# Designing an antibody Fv against an archaeal ferredoxin

Target, a ferredoxin from Archaea: MKISIDQEGCTECGECVSACSEVFELKDGEKANIVEKYQSDSPATGEVDDGLKDCVQDAVDSCPVDVINVE

Starting Fv (each chain numbered sequentially, with H: marking heavy residues, L: light residues and no prefix target residues): VH: QVQLQESGPGLVKPSQTLSLTCSFSGFTLTSKYIGAGWIRQPSGKGLEWLAHIDADDDKEYNPSLKSRLTISKDTSKNQVSLKITSVTAADTAVYFCARDHLSFGFIKDWGQGTLVTVSS VL: DIQMTQSTSSLSASVGDRVTITCRASQDIDGWLSWYQQKPGKAVKLLIYYADQLMSGVPSRFSGSGSGTDYTLTISSLQQEDFATYFCLQGDSYPWTFGQGTKLEIK

Co-folded model of the target and the binder:
């Protein structure tokens, strides 16, 4: 499962971290990013296996501005 | 793209049951953050929130109509349905299907609406 | 039930004007307020959630402000496509309740 975050649209609300802290993080004053363990090309892109699929989907659904995309 | 499409009877006689179905695509009811529900707008009047349902079958109803409302879902068909019993002319309205963000308390996406007229 | 009041039902303005639309709650709703745009023949569009958070794809000329019971939608430079009816919604308490709407007419 590939993940991307449109960080420009992120409002820093923290809902994605509450939904899936294993994959997402929000440092103070920054846009949401993917934790380093799962990052691919940048803090805004990553990949996880099926064991984290439900957690990531919860983060997608929790985002009020729909900036988290999965493949 | 998220899409919601209402389907309804157009015309209903007083005292009958109004049945509405919403078919949606671009999302599923799979988490506690998202609900699907119904809003209505009588002609020349304001909007009235009616009900919503989430993935766990948790339901909320407008208490002013609660005894007449039943919301249900069919997740295999990506559908949400509303029934209103014992309709009167006051139930004449455009009915909108909606995707709700439950934790922030707002409506993310609306259908185009379907007019239902209650008339003898 | 929380009553939401939009004191202005209709408002006329010209392209380029700064327009404000207000919404008042009958009790503190702690910022759980959203703004919607309704045009004939189109789906209702969400503009702003949580009082001041602009939705993706909504032009930056739209902004929201307020707290407690008093909330404002502002259009900083009115465009021809902004002719519409605007509604607020409180999502603090069930039932969710809407303001009556403000119809914005462009001269």
């Amino acid at each position: 499962m590939k993940i991307s975050i449109d960080q420009e649209g992120c409002t820093e609300c923290g809902e994605c971290v509450s939904a899936c802290s294993e994959v997402f993080e929000l440092k103070d004053g920054e846009k949401a990013n993917i934790v380093e363990k799962y990052q691919s090309d940048s803090p805004a892109t990553g990949e996880v296996d099926d064991g984290l699929k439900d957690c990531v989907q919860d983060a997608v659904d929790s985002c009020p501005v729909d900036v988290i995309n999965v493949e | 793209q998220v899409q919601l499409q209402e389907s309804g009877p157009g015309l209903v006689k007083p005292s009958q049951t109004l049945s509405l179905t919403c078919s949606f695509s671009g999302f599923t009811l799979t988490s506690k953050y998202i609900g699907a529900g119904w809003i209505r707008q009588p002609s020349g009047k304001g909007l009235e929130w009616l009900a919503h349902i989430d993935a766990d079958d948790d339901k909320e109803y407008n208490p002013s109509l609660k005894s007449r409302l039943t919301i249900s879902k069919d997740t295999s068909k990506n559908q949400v349905s509303l029934k209103i019993t014992s309709v009167t002319a006051a139930d004449t309205a455009v009915y909108f299907c909606a995707r709700d963000h439950l934790s922030f308390g707002f409506i993310k996406d609306w259908g185009q609406g379907t007019l239902v007229t209650v008339s003898s | 039930d929380i009553q939401m009041t939009q004191s202005t039902s209709s408002l006329s303005a010209s392209v380029g004007d700064r327009v404000t639309i207000t919404c008042r709650a009958s009790q503190d709703i702690d910022g759980w307020l959203s703004w919607y745009q309704q045009k004939p023949g189109k789906a209702v569009k969400l503009l702003i959630y949580y009082a001041d958070q602009l939705m993706s794809g909504v032009p930056s000329r739209f902004s929201g402000s307020g707290s407690g019971t008093d909330y404002t939608l502002t259009i900083s430079s009115l465009q021809q496509e902004d002719f519409a009816t605007y509604f607020c919604l409180q999502g603090d308490s069930y039932p969710w309740t809407f303001g009556q709407g403000t119809k914005l007419e462009i001269k």

All structures and binding effects described here are computed, and none has been measured in an experiment.

## CDR-L2, its neighbouring framework and the heavy-chain loops

Variant 1 makes the changes H:Ala55Ser in CDR-H2 and L:Met55Gln in CDR-L2, and is predicted to weaken binding relative to the starting design. Neither Fv can be placed reliably on the target, so contacts cannot explain the difference. The starting design is kept.

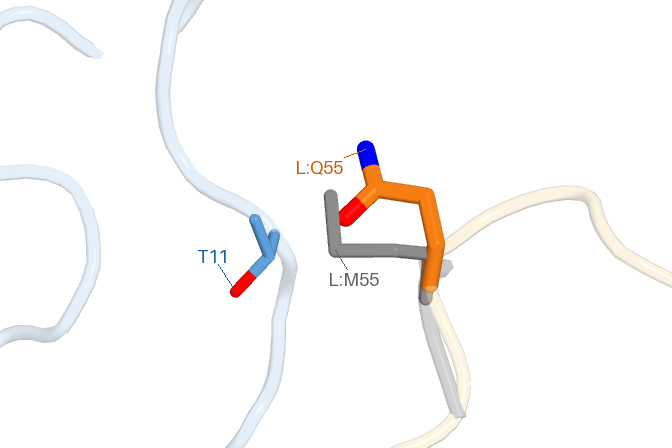
L:Met55Gln near Thr11, with the old binder laid onto the new pose, the old side chain gray, the new one orange and the target's residues blue. Each close-up shows one of several predicted models, with close polar atoms joined by dashes; the discussion ignores those that don't recur across predictions.

Variant 2 combines H:Ser31Asn and H:Ile34Thr in CDR-H1 with the framework change L:Tyr49Leu, and predicted binding stays about the same. How the Fv meets the ferredoxin remains uncertain, and the changes are dropped.

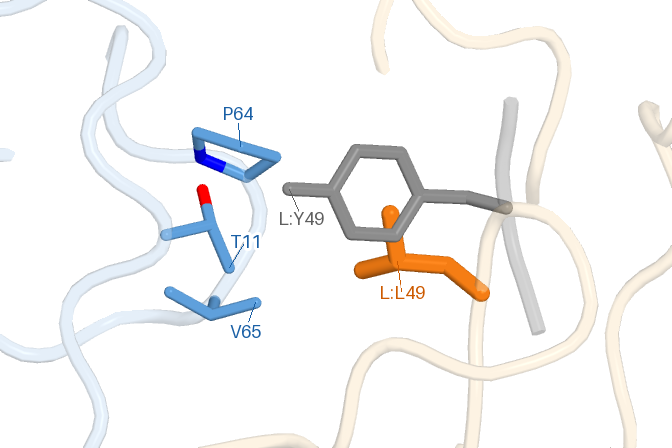
L:Tyr49Leu with target residues Thr11, Pro64 and Val65.

Variant 3, with H:Phe106Asp in CDR-H3, L:Tyr49Lys in the framework and L:Leu54Phe in CDR-L2, is predicted to be harmful. Two aromatic side chains become charged, but there is still no dependable model of the complex to interpret. The starting design remains the best design so far.

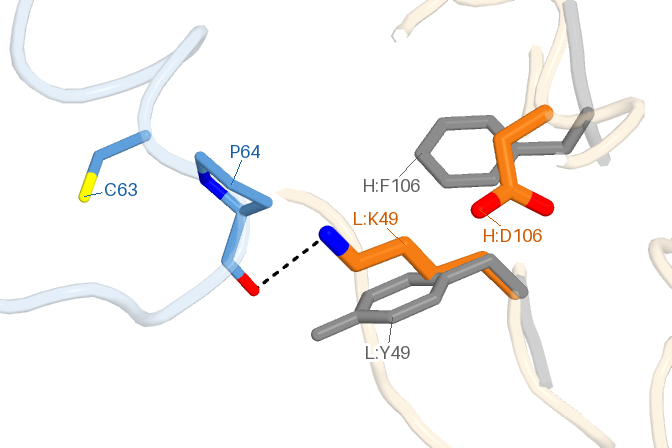
L:Tyr49Lys and H:Phe106Asp near Cys63 and Pro64, with the old binder laid onto the new pose.

Variant 4 introduces H:Phe104Trp, L:Tyr49Ile and L:Ser56His, and is predicted to strengthen binding greatly. A well-defined complex now appears. In CDR-H3, H:Trp104 rests against Cys13, Glu15 and Pro64 and hydrogen-bonds to Glu15. L:Ile49 also lies against Pro64, while L:His56 in CDR-L2 has no consistent partner.

Tryptophan offers a broader ring than phenylalanine and an NH that can donate a hydrogen bond, which plausibly suits this partly nonpolar, partly acidic patch. The three changes share the credit, however, and all are carried forward.

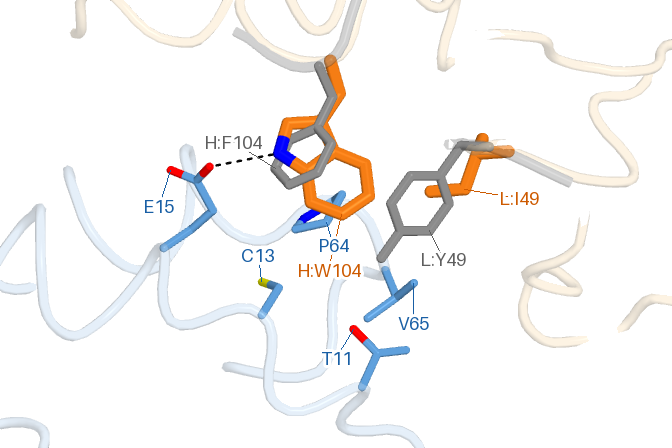
H:Phe104Trp and L:Tyr49Ile with Thr11, Cys13, Glu15, Pro64 and Val65.

## Around target Pro64

Variant 5 adds H:Phe106Met and L:Ile49Val, a pair predicted to be helpful. Methionine keeps the contact that phenylalanine makes with Pro64, while the shorter valine only grazes that proline. Elsewhere, H:Lys108 gains a hydrogen bond to the Cys63 backbone, L:Gln53 gains one to Thr11, and L:Met55 meets Asp66. Less bulk around Pro64 may let these neighbours settle closer. This becomes the best design so far.

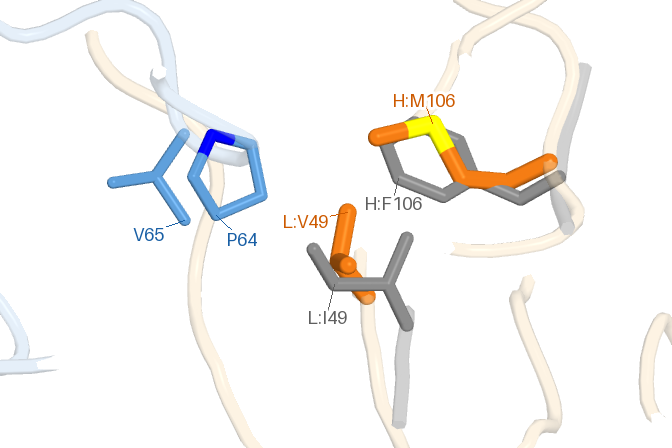
H:Phe106Met and L:Ile49Val beside Pro64 and Val65.

## The heavy-chain loops and the light-chain edge

Variant 6 carries H:Tyr33Asp, H:Ser103Pro and H:Trp104Arg, and is predicted to weaken binding severely. Beforehand, H:Tyr33 in CDR-H1 spans the helical residues Ala19, Asp58, Asp61 and Ser62, H:Ser103 brushes Glu15, and H:Trp104 covers Cys13, Glu15 and Pro64. Afterwards the Fv has no reliable placement. Losing two large rings while putting a negative charge near two target aspartates is a likely cause. The variant is discarded.

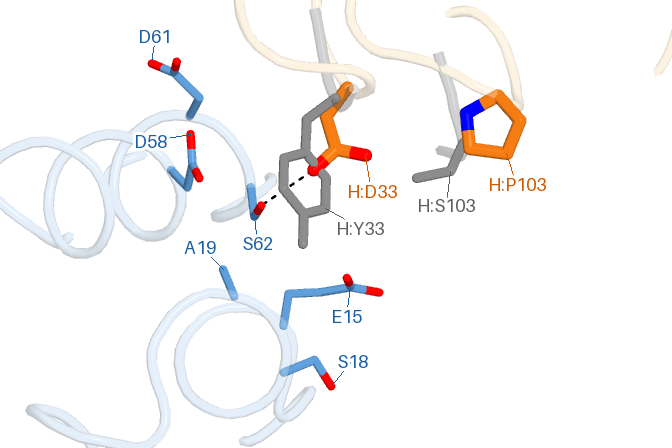
H:Tyr33Asp and H:Ser103Pro with Glu15, Ser18, Ala19, Asp58, Asp61 and Ser62.

In variant 7, H:Asp56Asn and H:Ser103Asp are predicted to be harmless, with no clear gain. Position H:56 in CDR-H2 has no lasting target contact with either side chain. H:103 loses its faint contact with Glu15, and H:Arg99 gains a salt bridge to Asp61. Neither changed position seems to carry much of the interface, and variant 5 stays in place.

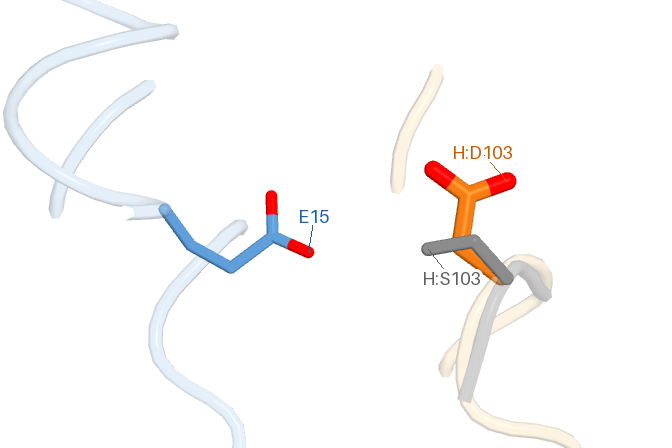
H:Ser103Asp near Glu15.

Variant 8 brings together H:Ile34Leu, H:Gly105Pro and L:Gln53Lys, and is predicted to strengthen binding. H:Leu34 sits against Asp61 as isoleucine does, and H:105 has no regular target contact before or after. L:Lys53 stays against Thr11 but lacks the glutamine's hydrogen bond.

The new contacts arise elsewhere: H:Lys32 forms a salt bridge with Asp58, H:His101 presses against Ser62 and L:His56 against Val67, although H:Ser31 loses its packing against Asp61. Proline may stiffen CDR-H3 in a useful shape, and lysine may complement the target's overall negative charge, but neither effect is isolated. All three changes enter the best design so far.

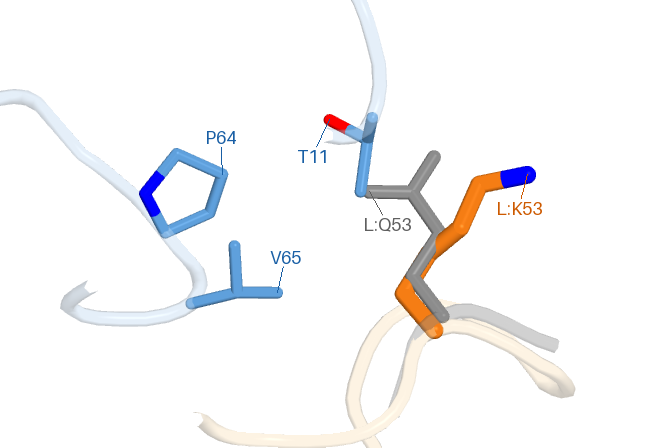
L:Gln53Lys with Thr11, Pro64 and Val65.

## CDR-H1 and CDR-H3 along Asp58 to Asp66

Variant 9 applies H:Tyr33Phe, H:Ser103Pro and L:Leu54Tyr to variant 8, and the set is predicted to be harmful. H:Phe33 keeps the tyrosine's partners, H:Pro103 lies more closely against Glu15, and L:54 still only skims Val65. H:His101 and H:Lys108 reach Pro64, and H:His101 gains a hydrogen bond to the Asp61 backbone, while L:His56 loses Val67. These contacts do not readily explain the decline. The changes are not kept.

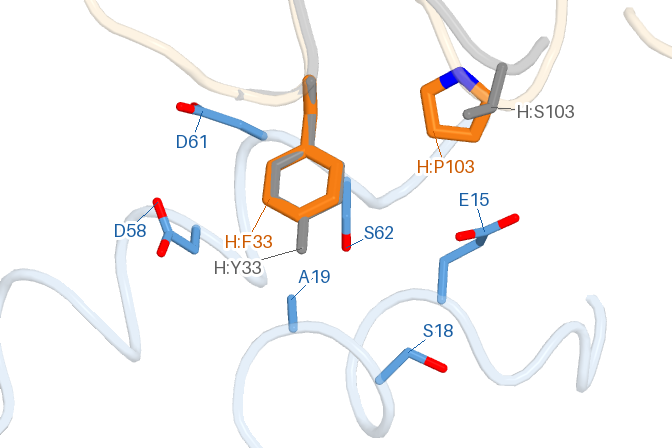
H:Tyr33Phe and H:Ser103Pro with Glu15, Ala19, Asp58, Asp61 and Ser62.

Variant 10, made of H:Ser31Thr, H:His101Gln and H:Lys108Met, is predicted to weaken binding sharply. In variant 8, H:Ser31 hydrogen-bonds to Asp61, H:His101 to the Ser62 backbone and H:Lys108 to the Cys63 backbone, with the lysine also forming a salt bridge to Asp66. With the changes, the complex can no longer be modelled with confidence. Methionine cannot supply either lysine interaction, though the other two changes may also contribute. Variant 8 stands.

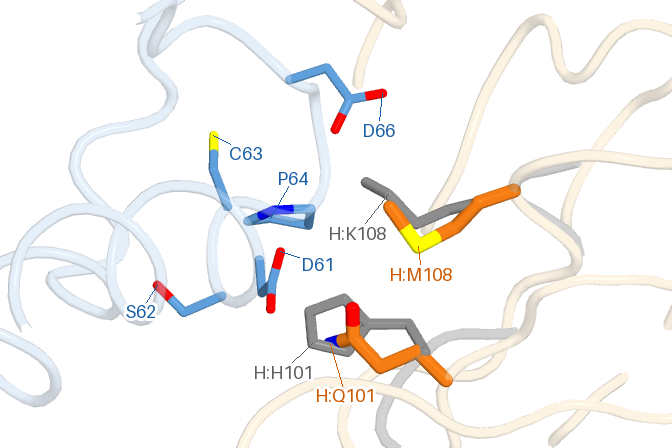
H:His101Gln and H:Lys108Met near Asp61, Ser62, Cys63, Pro64 and Asp66, with the variant laid onto the earlier design's pose.

The changes in variant 11 are H:Tyr33Leu, H:Leu34Val and H:Ser103Phe, and they are predicted to be very harmful. H:Leu33 reaches only Ser62, giving up Ala19, Asp58 and Asp61. Contacts at H:34 and H:103 are much as before, but the H:Ser31 hydrogen bond and H:Lys32 salt bridge disappear. New bonds from H:Arg99 and H:Lys108 to Asp61 do not compensate. A broad ring at H:33 may help hold all of CDR-H1 against the helices. The variant is set aside.

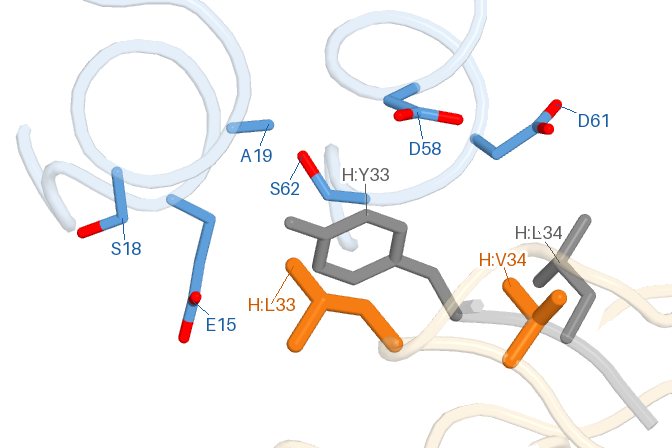
H:Tyr33Leu and H:Leu34Val with Glu15, Ser18, Ala19, Asp58, Asp61 and Ser62.

Variant 12 tries H:Tyr33Lys, H:His101Val and H:Ser103Tyr, and is predicted to weaken binding greatly. H:Lys33 hydrogen-bonds to Ser18 and touches Ala19 and Ser62, but despite its charge it engages neither Asp58 nor Asp61. H:Val101 stays against Ser62 without the histidine's hydrogen bond, and H:Tyr103 remains at the fringe of Glu15. H:Lys108 gains a bond to the Asp61 backbone, while the H:Lys32 salt bridge is lost. Positive charge alone seems a poor substitute for fit, and variant 8 is retained.

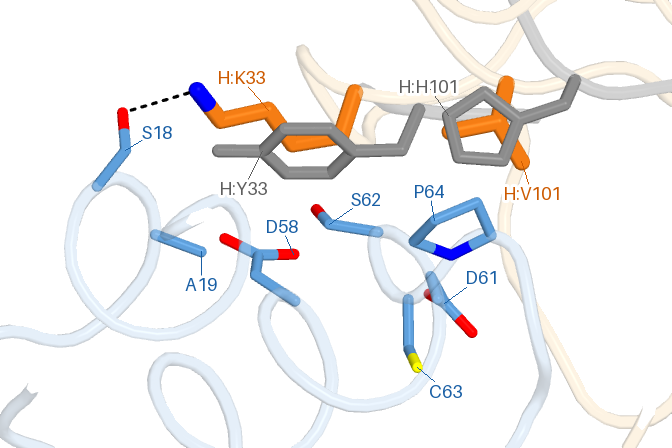
H:Tyr33Lys and H:His101Val with Ser18, Ala19, Asp58 and Asp61 through Pro64.

For variant 13, H:Lys32His, H:Leu34Tyr and L:Leu54Tyr are predicted to be strongly harmful. Histidine, shorter and mostly neutral, loses the salt bridge to Asp58. H:Tyr34 hydrogen-bonds to the Asp61 backbone, but H:Ser31 loses its own bond, H:Tyr33 leaves Ala19, and H:His101 shifts its packing from Ser62 to Pro64. H:Trp104 picks up Thr11, and L:Tyr54 lightly touches Gly9 and Val65. Lost charge and added bulk may together displace CDR-H1. None of this is carried forward.

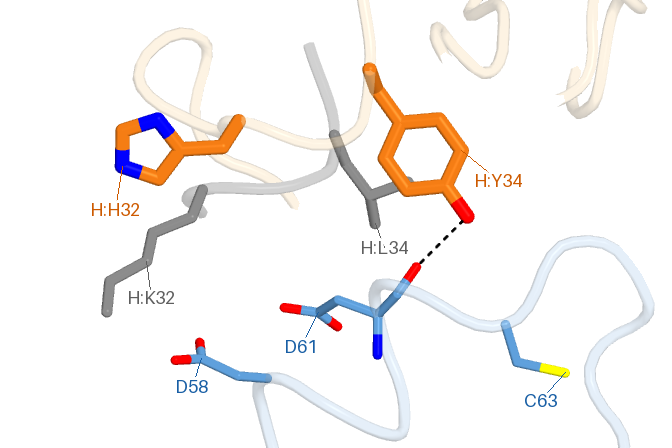
H:Leu34Tyr and H:Lys32His near Asp58, Asp61 and Cys63.

## CDR-H3, CDR-L2 and CDR-H1 across the site

Variant 14 combines H:Tyr33Phe, H:Trp104Ser and L:Leu54Tyr, and is predicted to weaken binding by a wide margin. Contacts at H:33 and L:54 are preserved, whereas H:Ser104 loses Cys13 and Glu15 and scarcely reaches Pro64. Variant 9 shares the other two changes and suffers less, which points to the missing tryptophan, although that variant also differs at H:103. Variant 8 remains the best design so far.

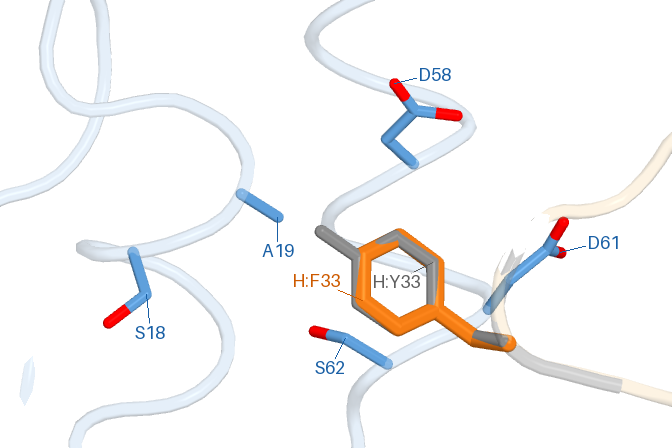
H:Tyr33Phe with Ser18, Ala19, Asp58, Asp61 and Ser62.

Variant 15 restores two starting residues through H:Trp104Phe and L:His56Ser, and is predicted to be harmful. Phenylalanine still lies against Glu15 and Pro64, but lacks the Cys13 contact and the hydrogen bond to Glu15. In variant 8, L:His56 rests on Asp6, Asp66 and Val67, hydrogen-bonds to Asp6 and pairs its backbone with that of Val65. Serine keeps both bonds and the Val67 contact but no longer nestles against the aspartates. Reduced coverage at either position could account for the result, and both changes are dropped.

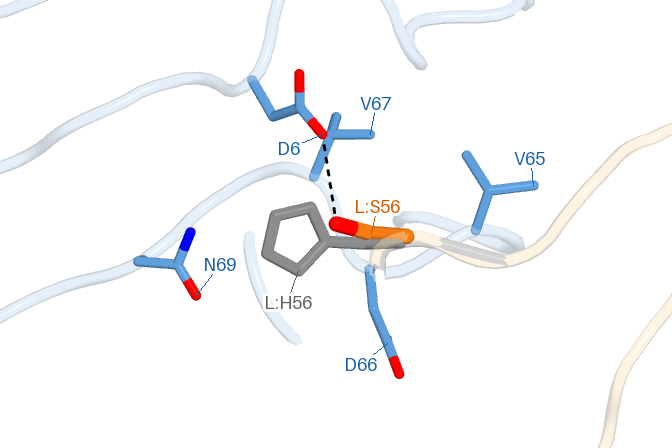
L:His56Ser with Asp6, Val65, Asp66, Val67 and Asn69.

Variant 16 repeats H:Trp104Phe and L:His56Ser with L:Met55Ile added, and it too is predicted to weaken binding relative to variant 8. H:Phe104 shows the same losses. L:Ser56 now keeps its packing against Asp6, and L:Ile55 retains Val65, but neither reaches Asp66. The branched isoleucine probably lacks methionine's reach, and the variant is not adopted.

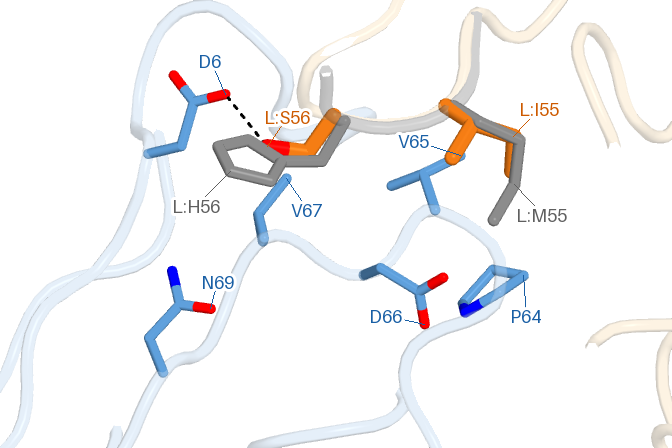
L:His56Ser and L:Met55Ile with Asp6, Pro64 through Val67, and Asn69.

Variant 17 makes H:Lys32Arg, H:Met106Ile and H:Lys108Ile, which together are predicted to be harmful. Arginine preserves the salt bridge with Asp58, and H:Ile106 still meets Pro64. H:Ile108, however, loses both the hydrogen bond to the Cys63 backbone and the salt bridge with Asp66. That is the likeliest cause, and a new contact between L:Val49 and Val65 does not offset it. Variant 8 is kept.

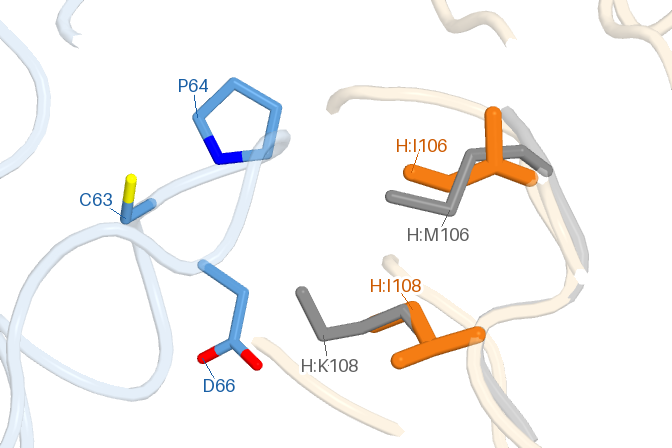
H:Lys108Ile and H:Met106Ile near Cys63, Pro64 and Asp66.

Variant 18 pairs H:Lys32Glu with H:Trp104Pro and is predicted to weaken binding severely. Glutamate replaces the salt bridge to Asp58 with a like charge and finds no stable partner. H:Pro104 retains Pro64 but gives up Cys13 and Glu15. H:His101 gains a hydrogen bond to the Asp61 backbone while losing its packing against Ser62. Two separate anchors appear to be damaged at once, and the changes are discarded.

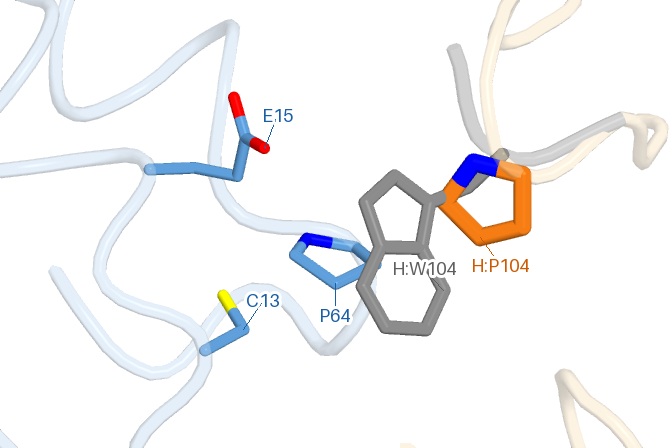
H:Trp104Pro with Cys13, Glu15 and Pro64.

## The whole interface

Variant 8 is the best design overall, with a confidently modelled interface and far stronger predicted binding than the start. It carries H:Ile34Leu, H:Phe104Trp, H:Gly105Pro, H:Phe106Met, L:Tyr49Val, L:Gln53Lys and L:Ser56His.

Final sequence: VH: QVQLQESGPGLVKPSQTLSLTCSFSGFTLTSKYLGAGWIRQPSGKGLEWLAHIDADDDKEYNPSLKSRLTISKDTSKNQVSLKITSVTAADTAVYFCARDHLSWPMIKDWGQGTLVTVSS VL: DIQMTQSTSSLSASVGDRVTITCRASQDIDGWLSWYQQKPGKAVKLLIVYADKLMHGVPSRFSGSGSGTDYTLTISSLQQEDFATYFCLQGDSYPWTFGQGTKLEIK

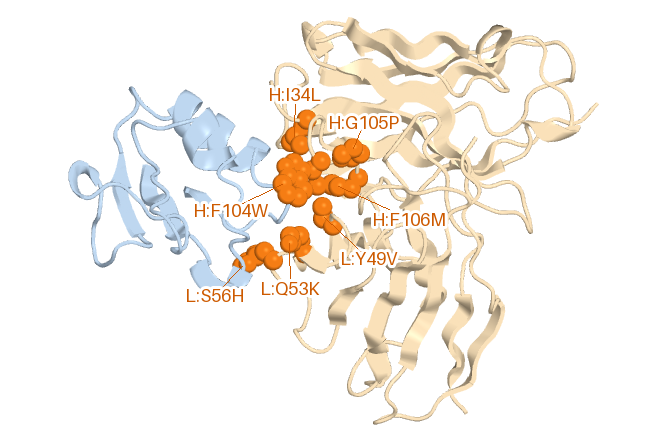
The whole final complex, with the target pale blue, the binder pale orange and side chains that differ from the start as orange spheres.

The predictions favor a binder that covers the target's nonpolar Pro64 and Val65 and meets the surrounding acidic residues with well-placed positive charges and hydrogen-bond donors. Because every variant combines changes, the preferences at single positions are inferences.

In CDR-H3, they favor tryptophan at H:104 to span Cys13, Glu15 and Pro64, and a flexible nonpolar methionine at H:106 against Pro64, accompanied by a small valine at framework position L:49. Histidine at H:101 and lysine at H:108 bond to the target's backbone, and the lysine also pairs with Asp66.

In CDR-H1, they favor a positive charge at H:32 for Asp58, tyrosine at H:33 across the helices, and serine at H:31 and leucine at H:34 beside Asp61. In CDR-L2, the long L:Met55 and the polar ring of L:His56 cover Val65 to Val67 and Asp6, while L:Lys53 rests on Thr11.

The predictions disfavor smaller or nonaromatic replacements for H:Tyr33 and H:Trp104, acidic residues at H:32 or H:33, and nonpolar residues at H:101 or H:108. New contacts elsewhere do not rescue the variants that give up these anchors.